# Nanobody designs against a SUF system Fe-S cluster assembly regulator

The target is a SUF system Fe-S cluster assembly regulator from Gammaproteobacteria.

Target sequence: MLKISKLLDYGLLVVVTIAQNDSNPYSAAKIAEFTGLNIPTVRKLLNQLSLANIVTSKRGIEGGYTLVSDSRDITVLDIVKCVEKDVNLTECCDLQKKCSLGNCMVSGYWKVLNSQLLSLLSKTSIYDIVNNKDKS

Starting nanobody, numbered sequentially along the chain: QVQLQESGGGLVQPGGSLRLSCAASGDIDNIYEMGWYRQSPGKQRELVATISNKIPRNHVYSVKGRFTISRENAKNAWYLQMNSLKPEDTGVYYCHAVDFLQDHSWGQGTQVTVSS

The two are predicted to dock like this:
Amino acid sequence: MLKISKLLDYGLLVVVTIAQNDSNPYSAAKIAEFTGLNIPTVRKLLNQLSLANIVTSKRGIEGGYTLVSDSRDITVLDIVKCVEKDVNLTECCDLQKKCSLGNCMVSGYWKVLNSQLLSLLSKTSIYDIVNNKDKS
Amino acid sequence: QVQLQESGGGLVQPGGSLRLSCAASGDIDNIYEMGWYRQSPGKQRELVATISNKIPRNHVYSVKGRFTISRENAKNAWYLQMNSLKPEDTGVYYCHAVDFLQDHSWGQGTQVTVSS
Repeated sequence: MLKISKLLDYGLLVVVTIAQNDSNPYSAAKIAEFTGLNIPTVRKLLNQLSLANIVTSKRGIEGGYTLVSDSRDITVLDIVKCVEKDVNLTECCDLQKKCSLGNCMVSGYWKVLNSQLLSLLSKTSIYDIVNNKDKS
Repeated sequence: QVQLQESGGGLVQPGGSLRLSCAASGDIDNIYEMGWYRQSPGKQRELVATISNKIPRNHVYSVKGRFTISRENAKNAWYLQMNSLKPEDTGVYYCHAVDFLQDHSWGQGTQVTVSS
């Protein structure tokens, strides 16, 4: 069964938490309290998100964190690329690696499926997640 | 196929500014990340800046605060605004795009020369 990585799941949770509290920005400690994540994990994720220009802090880490852009302009794919260095479903999807079988007959299928996944993730914004929670 | 065409390069004095433009044509609907690379004389090509959707990123510390990448969706174009140029910024600048199949497209390059 395919599973989302813990770092991606936690990264999304942190960004969604910030988006929900953009008028009353939370500190790293408050984000950790709200999400149930430990403070070192939250600080690592906030650093990655800040380096990727997704979040920013006012007056250092003891201030609050806000989104750099409107939540409609930040996609799930932006978060994936921030916390994951590799968005490939299999090694065959990585253009820098060859499939170990050489002429893998299923590599074309995985490449297409991977492109469809990336496209789907690029169409879901943080705003959509915050405002469409009731969709299962 | 995606075709990319750069413009806006040239000769400029130190401290000056240039705006590079990249126009995309062809199968452009699947492009999700756009960027600029540069190749300085005697060095390998390096990634300078990217923009995914609307999130710009700088990848070279020495250009932080001086270079700004932006996108104009209506024209299928992206830009590199280069301010406070230094001789170290001299090189060939290539626009670059990645689509969802992770295919890479490159422009032919535009020369930027910063000298007194």

All structures and effects on binding described here come from computation, and none has been measured.

## 1. L101F and Q102L

These CDR3 mutations together are predicted to be deleterious, and the starting design remains the incumbent. There, L101 rests against target K111 and S115, and Q102 against target L95. The variant cannot be placed reliably, so its contacts are unknown. Added bulk at 101 or the loss of a polar amide at 102 could be responsible.

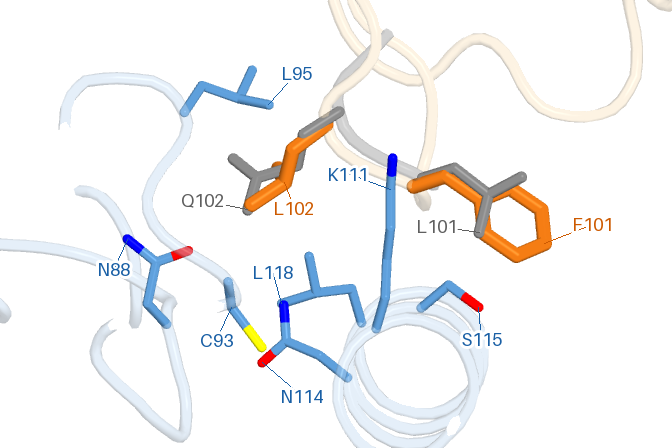
L101F and Q102L near target L95, K111 and S115, with old side chains gray, new ones orange and target residues blue. Each close-up shows one of several predicted models, with close polar atoms joined by dashes; the description keeps to bonds found in a majority of the models.

## 2. E33Y, F100Y and L101Y

With tyrosines at one CDR1 and two CDR3 positions, the design scores below the incumbent and is dropped. E33 forms a salt bridge with target K81 that a neutral tyrosine cannot keep. F100 lies against target S115, L118, S119 and S122, and L101 against K111 and S115, so both CDR3 mutations enlarge side chains already in contact. No dependable pose emerges to show whether charge or crowding matters.

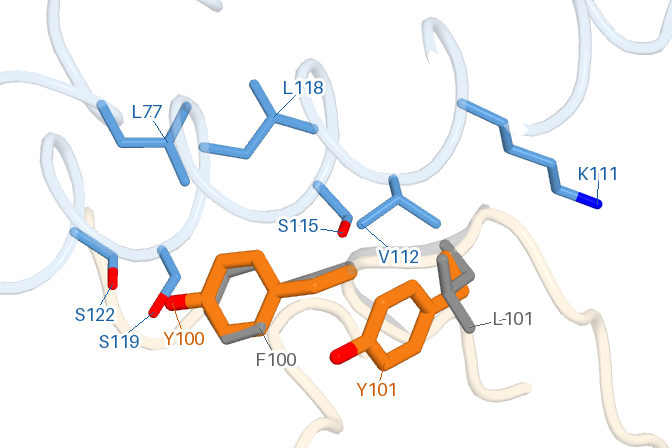
F100Y and L101Y, laid onto the earlier design's pose, near target K111, S115, L118 and S119.

## 3. S52L and L101R

Pairing S52L in CDR2 with L101R in CDR3 is predicted to be beneficial, and this design becomes the incumbent. S52 only grazes target D78 and K81, whereas leucine settles against both, plausibly using the nonpolar stems of these charged side chains. R101 gives up leucine's contact with target K111 and merely brushes L95 and S115. Binder R57 also loses its hydrogen bond to the backbone of target A52. The contacts point toward L52 as the useful change, but neither mutation is tested alone.

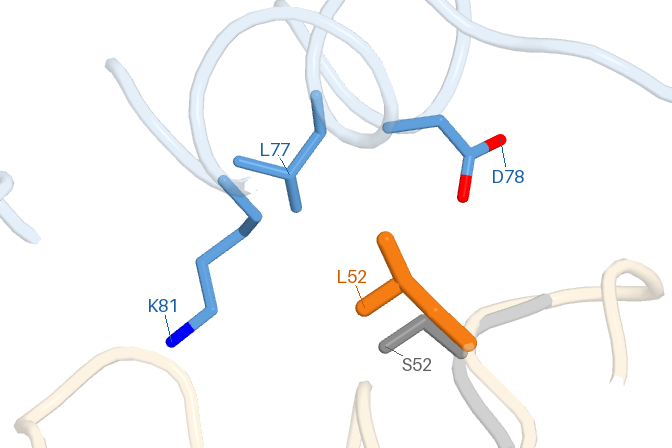
S52L beside target L77, D78 and K81.

## 4. P56F, R57F and F100N

This design, mutated twice in CDR2 and once in CDR3, scores far below the incumbent and is set aside. In the incumbent, the backbone of P56 hydrogen-bonds to target N53, while R57 bonds to the backbone of target L51 and leans on A52. Phenylalanines remove proline's constraint on the loop and arginine's side-chain donors. F100N puts a small amide where a ring covers target L118 and nearby serines. Any of these could hurt, and the variant's placement is too uncertain to say which.

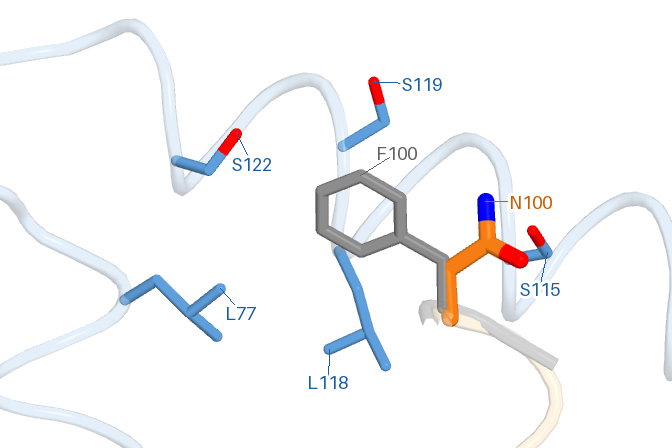
F100N, laid onto the earlier design's pose, near target S115, L118, S119 and S122.

## 5. F100L

On its own, F100L in CDR3 is predicted to be beneficial, and it is carried forward. Leucine keeps the contacts with target L118 and S119 but gives up those with S115 and S122. Meanwhile, binder Y32 in CDR1 gains contact with S122 and forms hydrogen bonds to target T75 and D78. A reasonable inference is that leucine still covers the hydrophobic L118 while leaving Y32 room to seat better.

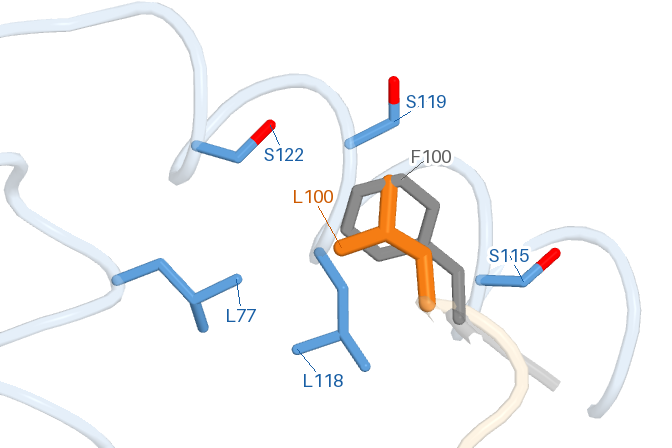
F100L among target L77, S115, L118, S119 and S122.

## 6. I28V, N58I and V98I

With one mutation in each of CDR1, CDR2 and CDR3, the design scores above the incumbent and replaces it. None of these positions touches the target consistently, before or after, so the contacts do not explain the gain. An effect on loop shape or on the nanobody's internal packing is possible. All three mutations are kept as a group.

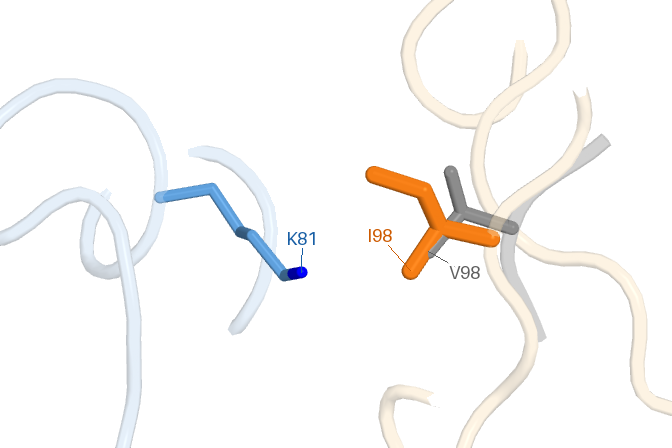
V98I shown with target K81.

## 7. V28I, L52I and L100F

Restoring the original residues at 28 and 100 while introducing L52I is predicted to be strongly deleterious, and the incumbent stands. I28 remains away from the target. I52 holds target K81 but loses D78, and F100 regains target S115 and S122.

Binder Y32 loses S122 and its hydrogen bonds to target T75 and D78, picking up contact with K81 instead, while binder N53 gains a bond to the backbone of target D73. The shift at Y32 mirrors design 5 and supports the idea that a ring at 100 displaces it, although the other mutations may contribute.

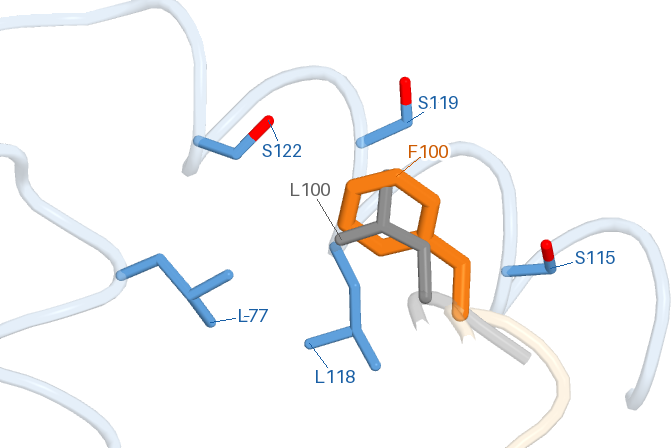
L100F near target S115, L118, S119 and S122.

## 8. Y32M

The single CDR1 mutation Y32M scores far below the incumbent and is discarded. Tyrosine hydrogen-bonds to target T75 and D78 and sits against L77 and S122. Methionine, with neither ring nor hydroxyl, retains only L77. Binder I55 also loses contact with target I54 and D78. Hydrophobic character alone seems insufficient at this mixed polar and nonpolar site.

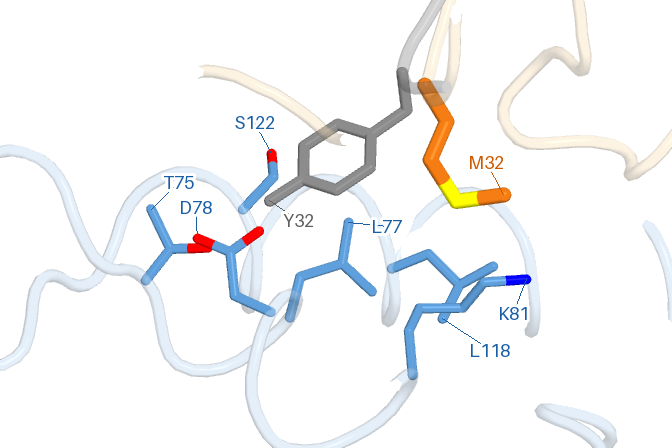
Y32M beside target T75, L77, D78 and S122.

## 9. N53D, L100V and D103T

A strongly deleterious effect is predicted for N53D in CDR2 combined with L100V and D103T in CDR3, so none is kept. Binder N53 lies at the edge of contact with target D73, T75 and D78, where another negative charge could be repelled. Valine may be too short to reach target L118 and S119 as leucine does. D103 has no stable target contact in the incumbent. Without a trustworthy pose for the variant, these explanations remain conjecture.

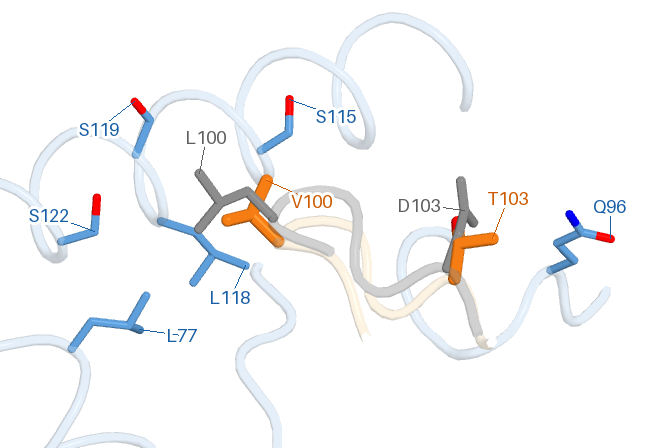
L100V and D103T, laid onto the earlier design's pose, with target Q96, L118 and S119.

## 10. Y32K

Y32K alone is predicted to be strongly deleterious, leaving the incumbent in place. Lysine could in principle pair with target D78, but the variant yields no reliable binding geometry. As with methionine, the likely problem is that a flexible chain cannot replace a ring that lies against target L77 and S122 while holding a hydroxyl toward T75 and D78.

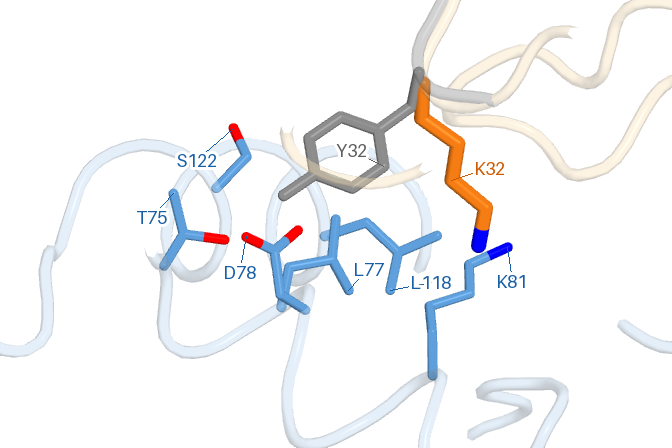
Y32K, laid onto the earlier design's pose, near target T75, L77, D78 and S122.

## 11. I55R and R57M

These CDR2 mutations score below the incumbent and are not retained. I55 contacts target N53, I54 and D78. Arginine keeps the first two, trades D78 for I74, and hydrogen-bonds to target S69 and the backbone of D73. M57 stays against target A52 but loses arginine's contact and backbone hydrogen bond with L51. Binder N53 now touches and bonds to target D78, while binder L52 loses that residue. The new polar contacts apparently do not offset the losses, though the two mutations cannot be judged separately.

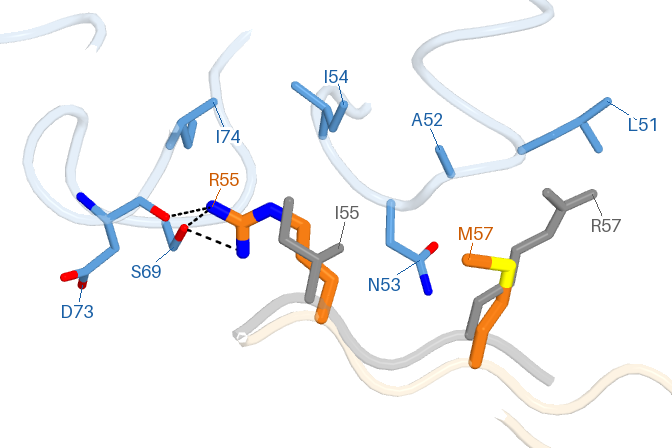
I55R and R57M near target L51, A52, N53, I54, S69 and D73.

## 12. K54H

In CDR2, K54H is predicted to be deleterious, so lysine stays. Both side chains lie against target D73, but the shorter, mostly uncharged histidine does not keep the salt bridge. Binder N53 again gains a hydrogen bond to target D78 as L52 loses contact with it. The missing charge pair is the simplest explanation, with the shift at D78 perhaps contributing.

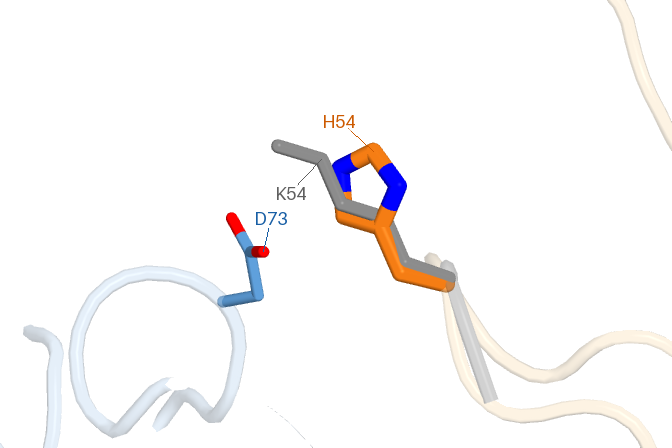
K54H next to target D73.

## 13. L52V, I55V and D103T

Two valines in CDR2 and a threonine in CDR3 give a design that scores far below the incumbent and is dropped. L52 reaches target D78 and K81, and I55 reaches target N53, I54 and D78. Shortening both could leave gaps around D78, but the variant's pose is too doubtful to confirm this. D103T changes a residue without lasting target contact, and as in design 9 its own effect is unknown.

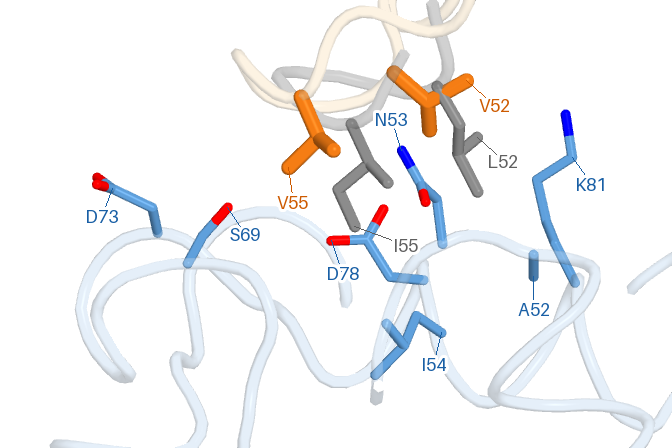
L52V and I55V near target N53, I54, D78 and K81.

## 14. L100H

The prediction for L100H in CDR3 is strongly deleterious, and leucine is retained. L100 sits against target L118 and S119, whereas the histidine variant has no well-defined placement. A polar ring is probably a poor partner for L118, and it might crowd binder Y32 as phenylalanine appears to.

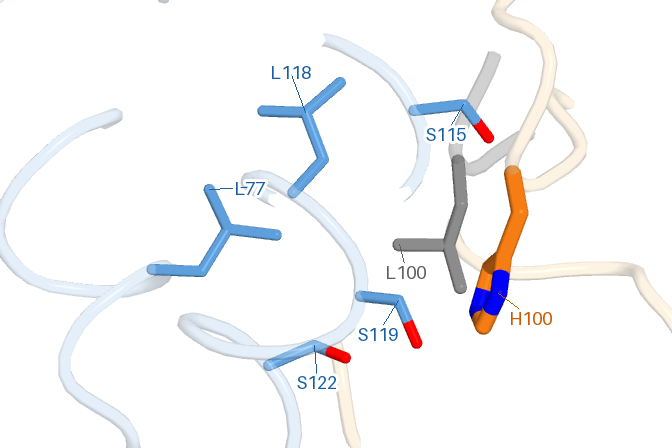
L100H near target L77, L118, S119 and S122.

## 15. Y32V, L52K and N53D

Combining Y32V in CDR1 with L52K and N53D in CDR2 scores far below the incumbent, which is unchanged. Valine cannot make tyrosine's hydrogen bonds to target T75 and D78. Lysine replaces the leucine lying against target D78 and K81, bringing a positive charge near both, and aspartate at binder position 53 again approaches target D73 and D78. No credible pose is found. Designs 8 and 10 suggest that losing Y32 could be enough to explain the drop.

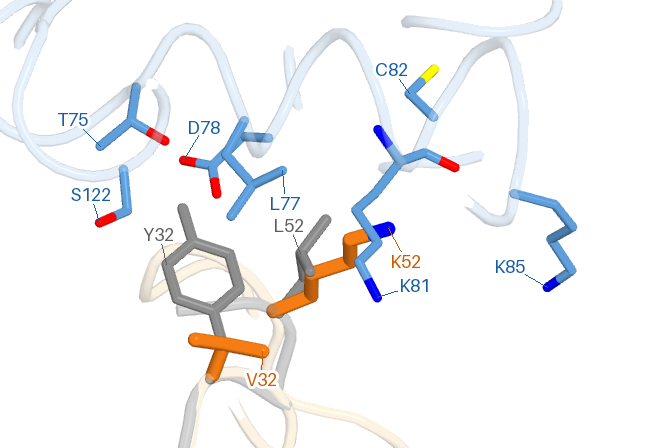
Y32V and L52K, laid onto the earlier design's pose, near target T75, L77, D78 and K81.

## What the target wants from a binder

The best design overall is design 6, carrying I28V, S52L, N58I, V98I, F100L and L101R. It scores far above the starting nanobody, and its modelled interface is of moderate confidence.

Final sequence: QVQLQESGGGLVQPGGSLRLSCAASGDVDNIYEMGWYRQSPGKQRELVATILNKIPRIHVYSVKGRFTISRENAKNAWYLQMNSLKPEDTGVYYCHAIDLRQDHSWGQGTQVTVSS

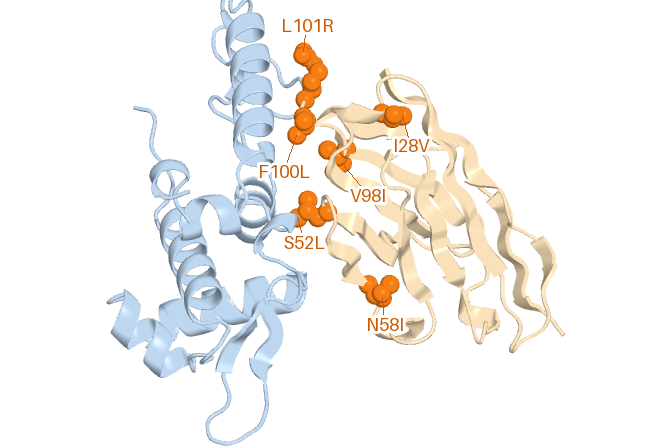
The whole final complex, with the target pale blue, the binder pale orange and side chains that differ from the start shown as orange spheres.

The predictions favor tyrosine at binder position 32, hydrogen-bonding to target T75 and D78 and resting against L77 and S122. At 100 they favor leucine, a nonpolar side chain that covers target L118 and S119 and appears to leave room for Y32. At 54 they favor lysine, whose positive charge pairs with target D73. Single mutations support each of these choices.

Evidence for the rest of the interface comes from grouped mutations. In CDR2, the predictions favor full-length aliphatic side chains at 52 and 55, with L52 against target D78 and K81 and I55 against target N53, I54 and D78. They also favor keeping P56, whose backbone bonds to target N53, and R57, a donor to the backbone of target L51. In CDR3 of the final model, R101 touches target S115, while the polar Q102 bonds to N88 and the backbone of V87 and lies against L118.

The predictions disfavor methionine or lysine at 32, phenylalanine or histidine at 100, and histidine at 54. More tentatively, they argue against shortening 52 and 55 or placing an acid at binder position 53, near target D73 and D78.